The target was the UPF0102 protein PFREUD_14250 from Actinomycetes.

Target sequence: MSTLVTGRYGEDLAAEYLRGLGWTIVDRNWRCGSGELDIVAYEPVERTHTTVFVEVKYRTGRGFGDPLEAITATKRRHLRASCAQWLAEHGPTGVVRIDAIGIVGMRGSAPVLRHLRGLA

Starting minibinder sequence: MKLTKKEAKELIKFLGAENAEALKEVLKEEGFEIDEEILKAFKEAAKESEEYAGVFTKEEKILFARLRLRRYAREQQ

The two are predicted to dock like this:
């Protein structure tokens, strides 16, 4: 199975998780000059929403430790620049947050998912 | 060109009151007028700006403003 297929699987899992929370997926794999956004979603908040940019890291049980540890300061800077560009091109802004979802796929059992709200 | 009051409030709320001078400079660079109505909108919305603080650097906030203004200019043509 190719790495491309495995990566899409992780994003699909993250999207389903977010939909399970009641969030609305508004964009996926959005690209601009500064990088790529994995998932853009609206988290419902009373009569409005928070626009949440979600970085997804997926791996199998082989390899590195916590998949979220791969999100470096340099990656965060590129992510923030891409988020600013998305916001500038799409509708009015409101409250914004950046989250991360780390997923570890395991043979013979359900994948393990961590959702970090508010990536610093 | 001119911003609406709503557009002006949205920009300054995102950038924060501390970046108002930078926003005025970007407005001039992008060909937007700054009149008394816009300055009033900045003052009113700046009182609410703390809600959006913390995610973006000053440079990223300025990038947002410039790109958004270019979008507004396109939409007015």
């Amino acid at each position: 199975m190719s790495t491309l297929v495995t990566g899409r699987y992780g994003e699909d899992l993250a999207a389903e998780y977010l939909r399970g929370l009641g969030w609305t997926i508004v964009d996926r794999n959005w690209r601009c000059g500064s990088g790529e956004l994995d998932i853009v979603a609206y988290e419902p908040v009373e009569r409005t929403h928070t626009t949440v940019f979600v970085e997804v890291k997926y791996r199998t049980g082989r390899g590195f430790g916590d998949p979220l540890e791969a999100i470096t300061a340099t990656k965060r800077r590129h992510l923030r620049a891409s988020c600013a560009q998305w916001l500038a091109e799409h509708g009015p802004t409101g409250v914004v947050r950046i989250d991360a979802i780390g997923i570890v796929g395991m043979r013979g059992s359900a994948p393990v998912l961590r959702h970090l709200r508010g990536l610093a | 060109m001119k911003l609406t009051k709503k557009e002006a409030k949205e920009l300054i709320k995102f950038l924060g009151a501390e970046n108002a001078e930078a926003l005025k400079e970007v407005l001039k660079e992008e060909g937007f007028e700054i009149d008394e109505e816009i300055l009033k909108a900045f003052k009113e919305a700046a009182k609410e700006s703390e809600e959006y603080a913390g995610v973006f650097t000053k440079e990223e906030k300025i990038l947002f403003a410039r790109l958004r203004l270019r979008r507004y200019a396109r939409e007015q043509q």

All structures and binding outcomes were estimated by computation, and none was measured.

In the starting binder, Glu10His with Phe64Met was predicted to reduce binding sharply. Glu10, in helix 1, had rested against target Pro92, and Phe64, in helix 4, against target Leu87, Ala88 and Thr93. The mutant could not be placed reliably, and the two effects could not be separated. The starting design remained the baseline.

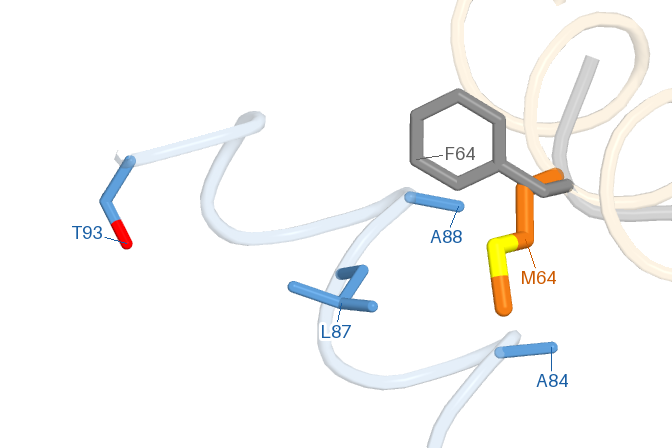
Phe64Met beside target Leu87, Ala88 and Thr93, with the old side chain gray, the new one orange and target residues blue. The close-ups each come from a single predicted structure, whose polar contacts are dashed; the discussion ignores those that don't recur across predictions.

Phe56Tyr was classed as strongly affinity-reducing in the predictions. This binder loop residue had nestled among target Arg80, Cys83, Ala84, Leu87 and Val96, and no dependable complex emerged with tyrosine. The largely nonpolar site probably had neither room nor a hydrogen-bond partner for the added hydroxyl.

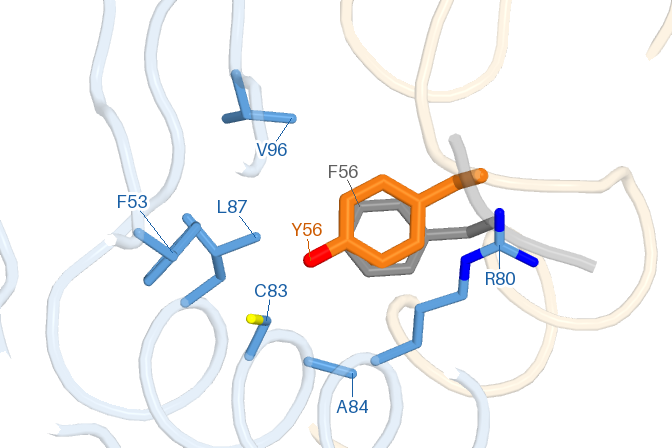
Phe56Tyr among target Arg80, Cys83, Ala84, Leu87 and Val96.

Versus the baseline, the design with Leu63Glu and Leu67Met was predicted to bind about equally well. Met67 kept the leucine's contacts with target Gln85 and Ala88, while Glu63 gave up a marginal one with target Ala81. Binder Tyr52 gained a backbone hydrogen bond to target Val96, and binder Arg68 no longer lay against target Ala88. Neither mutation was kept.

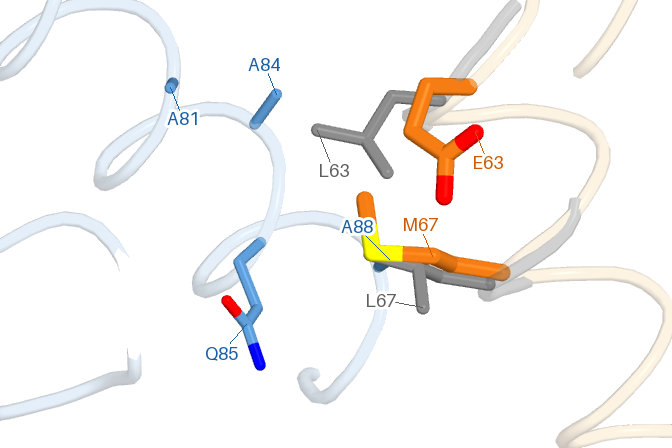
Leu63Glu and Leu67Met facing target Ala81, Ala84, Gln85 and Ala88.

Val55Ile with Glu60Asp boosted predicted binding. In the binder loop, Val55 had reached only target Ile98, whereas the larger Ile55 also met target Val96. Asp60, in helix 4, preserved the salt bridge to target Arg80. Binder Phe64 traded target Thr93 for Pro92, while binder Tyr52 lost its contact with target Val95 and binder Arg68 its hydrogen bond to target Leu87. Fuller coverage of the hydrophobic target strand may have helped, although neither mutation was tested alone. Both entered the baseline.

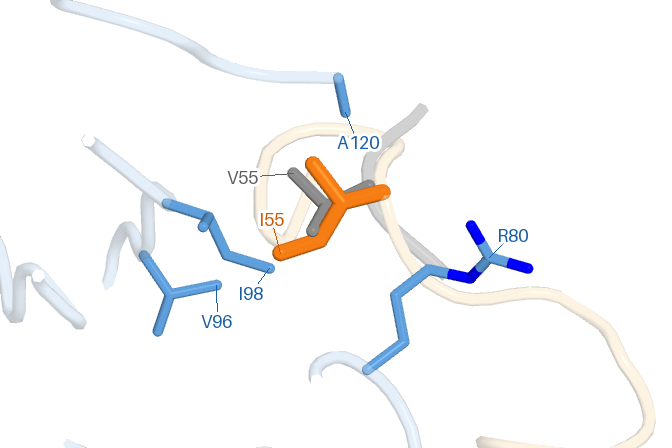
Val55Ile beside target Val96 and Ile98.

Glu51Gly with Ala53Gln was computed to be affinity-reducing and was dropped. Glu51 had only grazed target Val95, and neither new residue held a steady contact. Binder Glu10 lost touch with target Pro92, as did binder Leu67 with target Ala88. Glycine may have loosened the loop, but a cost from glutamine was also possible.

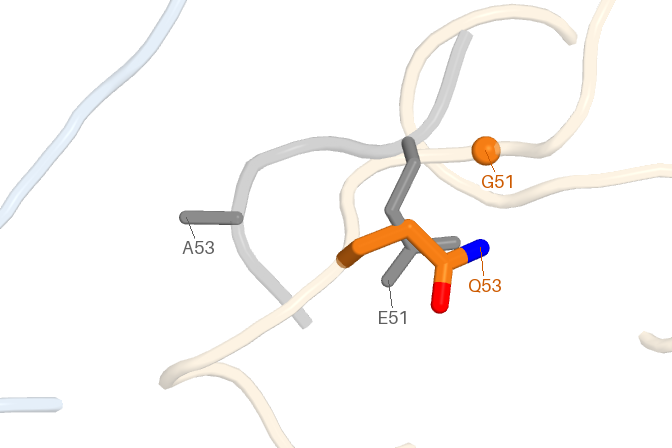
Glu51Gly and Ala53Gln, with the old binder laid onto the new pose and no target residue close enough to draw.

Relative to the baseline, Phe64Tyr was expected to give a much weaker binder. Tyr64 still met target Leu87 and Ala88 but lost Pro92, and binder Arg68 lost its hydrogen bond to the target Ala88 backbone. The hydroxyl was probably a poor fit for this nonpolar patch, and Phe64 stayed.

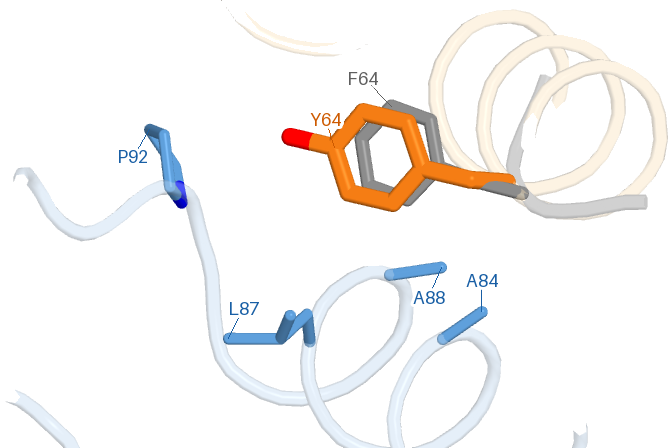
Phe64Tyr with target Ala84, Leu87, Ala88 and Pro92.

Glu48Asp left predicted binding essentially unaltered and was not adopted. Neither side chain at this binder loop position made steady contact with the target, and the mutation conserved the charge.

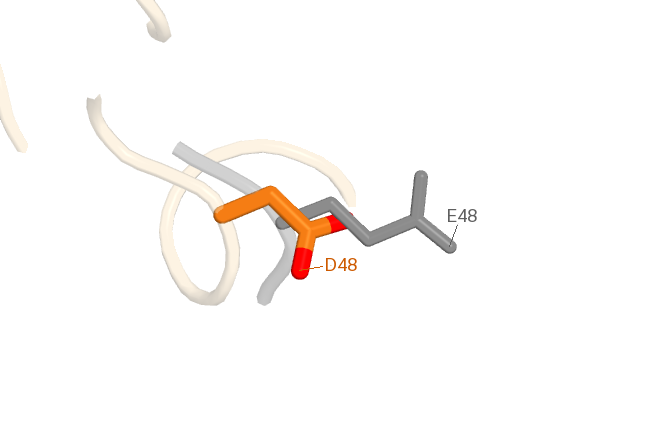
Glu48Asp, with no target residue close enough to draw.

The prediction for Tyr52Phe with Ala53Leu was a large loss of affinity. Tyr52 had lain against target Gly94, whereas Phe52 had no lasting contact. Leu53 newly reached target Val96, but this added hydrophobic contact apparently did not make up for changes in how the loop sat. The pair was discarded.

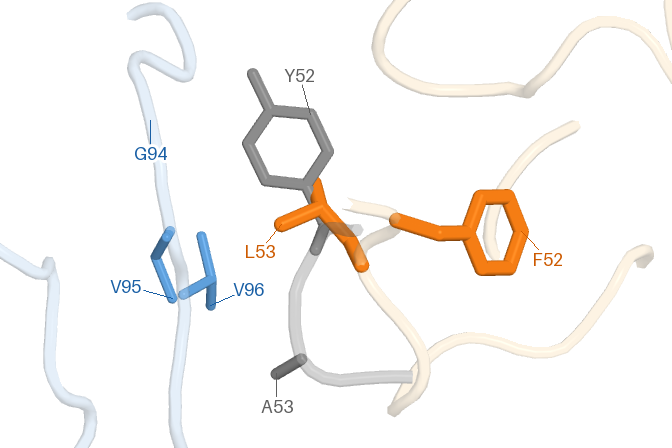
Tyr52Phe and Ala53Leu near target Gly94, Val95 and Val96, with the old binder laid onto the new pose.

Against the baseline, the design with Asp60Leu and Arg68Leu was modelled as a far weaker binder. Asp60 had formed the salt bridge to target Arg80, and Arg68 had hydrogen-bonded to the backbone of target Ala88. Leucine side chains could supply neither interaction, which may explain why no reliable binding arrangement was found. Both charged residues stayed.

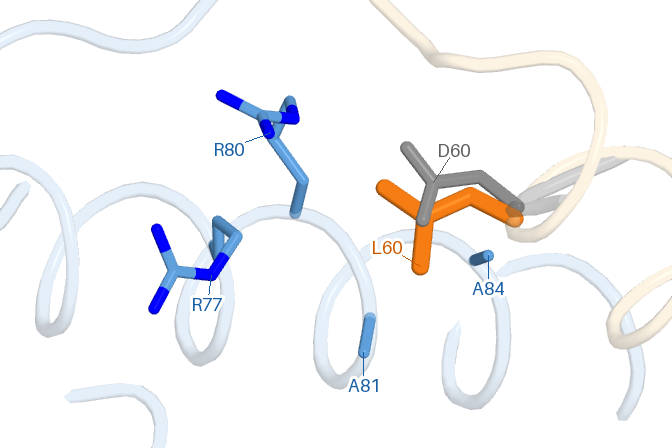
Asp60Leu near target Arg77, Arg80, Ala81 and Ala84, with the variant laid onto the earlier design's pose.

In this binder, Arg68Trp greatly reduced predicted binding. The indole touched target Ala88 and Pro92, but the hydrogen bond to the Ala88 backbone disappeared, as did the contact between binder Glu10 and target Pro92. Arginine probably suited this spot because it could donate a hydrogen bond to a carbonyl near the end of the target helix.

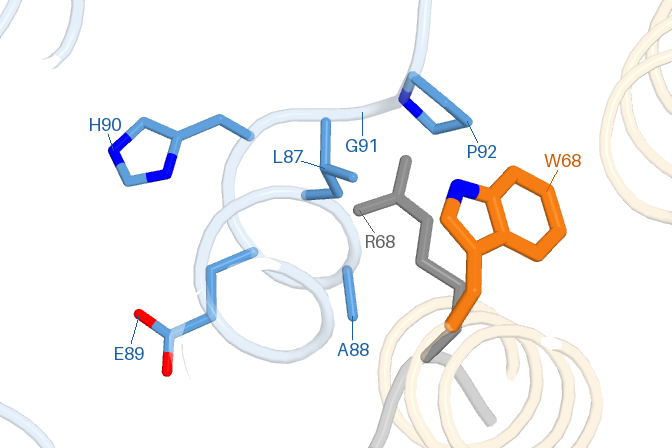
Arg68Trp beside target residues Leu87 through Pro92.

Arg68Leu alone was computed to be strongly affinity-reducing. Like tryptophan, leucine contacted target Ala88 and Pro92 without the hydrogen bond, and a new bond from binder Arg71 to the Ala88 backbone did not compensate. Both results suggested that nonpolar contact could not replace the polar role of Arg68, which was retained.

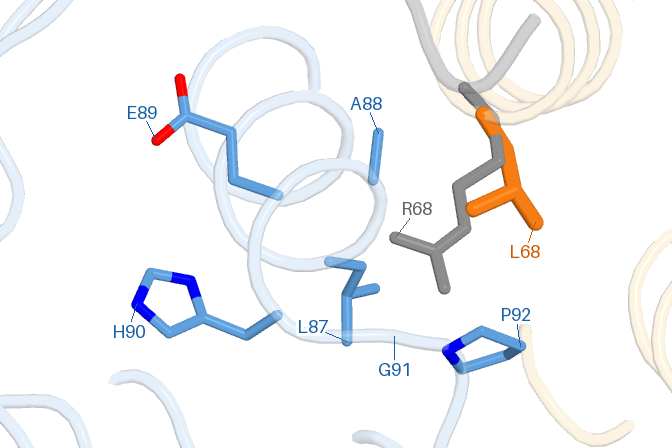
Arg68Leu beside target residues Leu87 through Pro92.

Compared with the baseline, the design carrying only Tyr52Phe was predicted to be the weaker binder. Phe52 kept the contact with target Gly94 and added one with Val95 and a backbone hydrogen bond to Val96, so the contacts did not explain the decline. The loss was smaller than when Ala53Leu accompanied it, suggesting that Leu53 had added a cost. Tyr52 stayed.

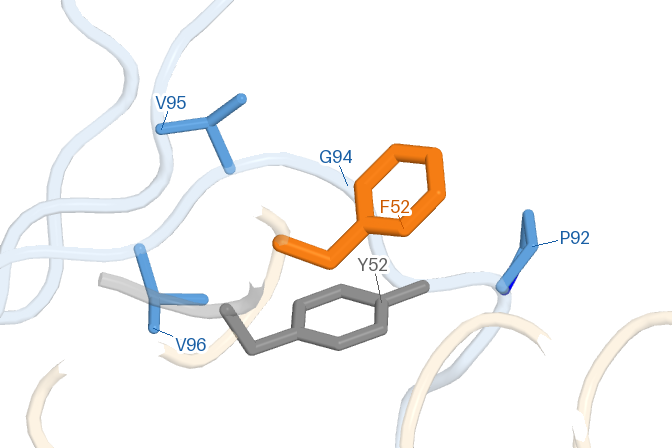
Tyr52Phe with target Pro92, Gly94, Val95 and Val96.

Phe56Trp lowered modelled binding steeply and was rejected. Trp56 retained target Cys83, Ala84 and Leu87 and reached Arg80, but lost Val96. Binder Phe64 also lost target Pro92, although binder Arg68 and Arg71 gained hydrogen bonds to the target backbone. As with tyrosine, the site appeared to accommodate a larger, more polar aromatic group poorly.

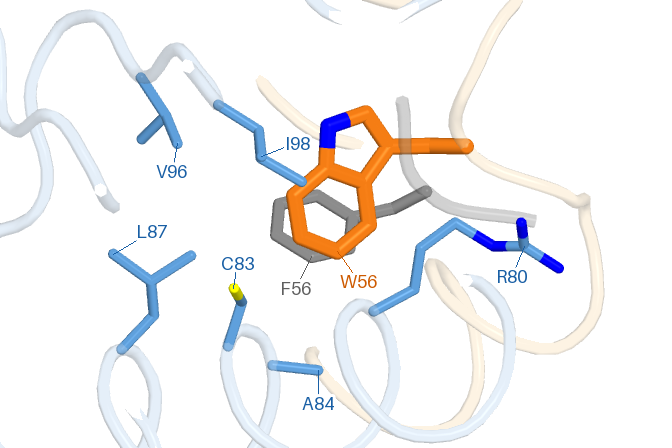
Phe56Trp among target Arg80, Cys83, Ala84, Leu87, Val96 and Ile98.

Glu10Phe with Phe56Gln was classed as severely affinity-reducing in the predictions and was set aside. Glu10 had touched target Pro92 and Phe56 had spanned the target helix and strand, but the mutant had no trustworthy placement. Polar glutamine in the nonpolar site was a plausible cause, though Phe10 may have contributed.

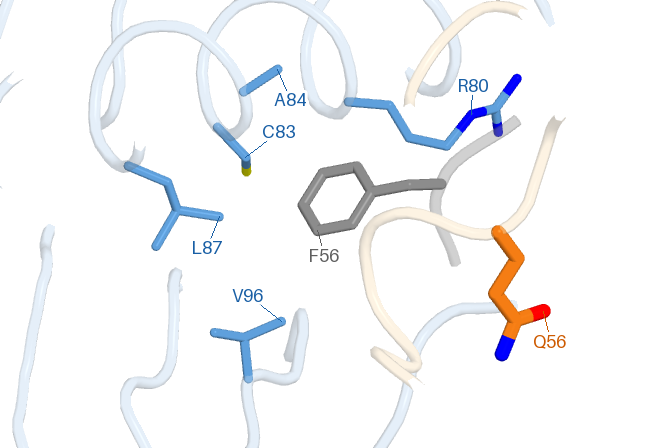
Phe56Gln among target Arg80, Cys83, Ala84, Leu87 and Val96.

Versus the baseline, Glu50Pro with Asp60Glu was expected to yield a weaker binder. Pro50 lost a faint contact with target Gly94, Glu60 maintained the salt bridge to target Arg80, and binder Tyr52 regained target Val95. These small changes offered no clear explanation. Either a constrained loop or the longer acid could have been responsible, and neither mutation was kept.

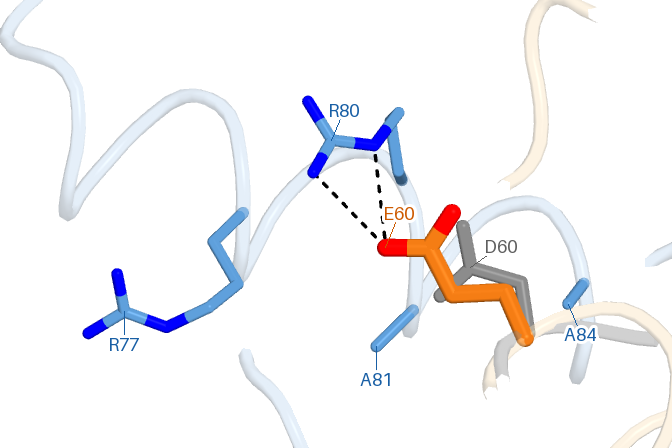
Asp60Glu near target Arg77, Arg80, Ala81 and Ala84.

Tyr72Phe boosted predicted binding and joined the baseline. Neither ring at this helix 4 position steadily touched the target, so the effect was presumably indirect. Binder Arg71 and Arg74 both gained salt bridges to target Glu89, and binder Tyr52 gained a backbone hydrogen bond to target Val96, while binder Leu67 lost target Ala88. Removing the hydroxyl may have changed how the helix settled against the target.

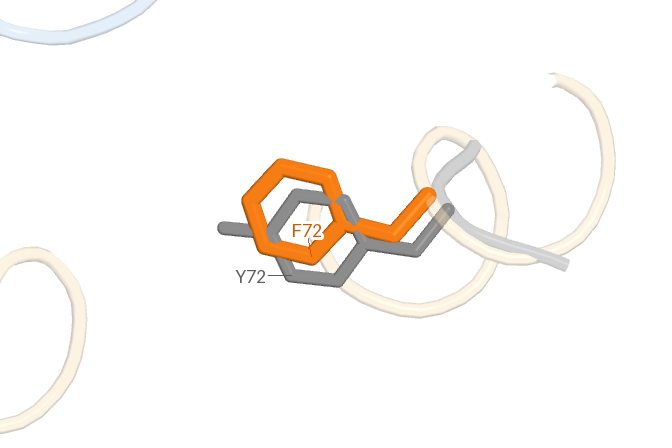
Tyr72Phe, with no target residue close enough to draw.

Leu67Val with Arg71Lys was computed to be affinity-enhancing, and both were kept. Leu67 had touched target Gln85, whereas Val67 met Ala88 and Glu89. Lys71 stayed against target Glu89 but lacked the arginine's salt bridge and hydrogen bond. Binder Asp60 gained contact with target Arg80, and binder Tyr52 lost its backbone bond to target Val96. The smaller side chains may have let helix 4 seat better, but neither mutation could be credited alone.

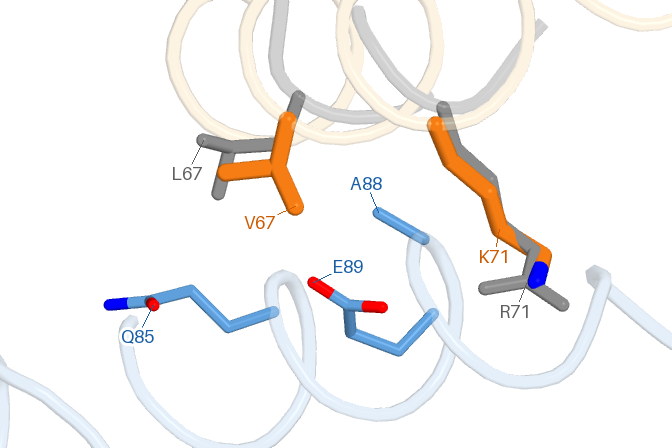
Leu67Val and Arg71Lys facing target Gln85, Ala88 and Glu89.

This last design was the best overall. It carried Val55Ile, Glu60Asp, Leu67Val, Arg71Lys and Tyr72Phe, had a confidently modelled interface, and was predicted to bind far better than the starting design.

Final sequence: MKLTKKEAKELIKFLGAENAEALKEVLKEEGFEIDEEILKAFKEAAKESEEYAGIFTKEDKILFARVRLRKFAREQQ

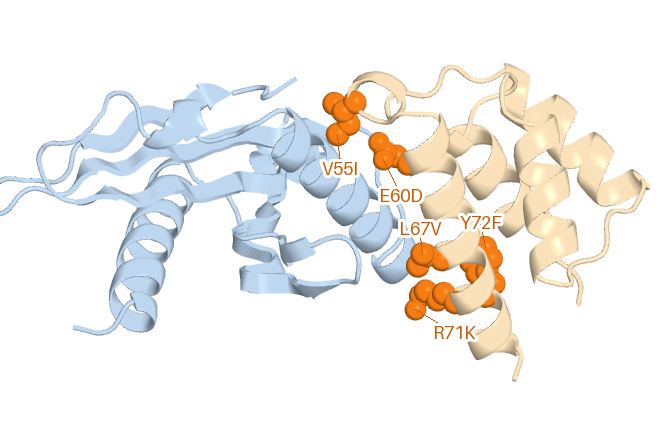
The final complex, with the target pale blue, the binder pale orange and side chains that differ from the start as orange spheres.

Overall, the predictions favored a hydrophobic center fitted closely to the target's helix and neighboring strand. Binder Phe56 covered target Cys83, Ala84, Leu87 and Val96, binder Phe64 covered target Leu87, Ala88 and Pro92, and binder Ile55 met target Val96 and Ile98. Binder Glu10, Phe14, Tyr52 and Leu63 supplied surrounding contacts, with tyrosine preferred over phenylalanine at position 52.

Around that center, the favored binder had an acid at position 60 for target Arg80, arginine at 68 for the target Ala88 backbone, and basic residues at 71 and 74 near target Glu89. It also had a compact nonpolar residue at 67 and phenylalanine at the noncontacting position 72. Support for Ile55, Asp60, Val67 and Lys71 came only from paired mutations. The predictions argued against larger or more polar rings at binder positions 56 and 64, hydrophobic replacements for Arg68, and the mutations tried across loop positions 50 to 53, even when these added contacts.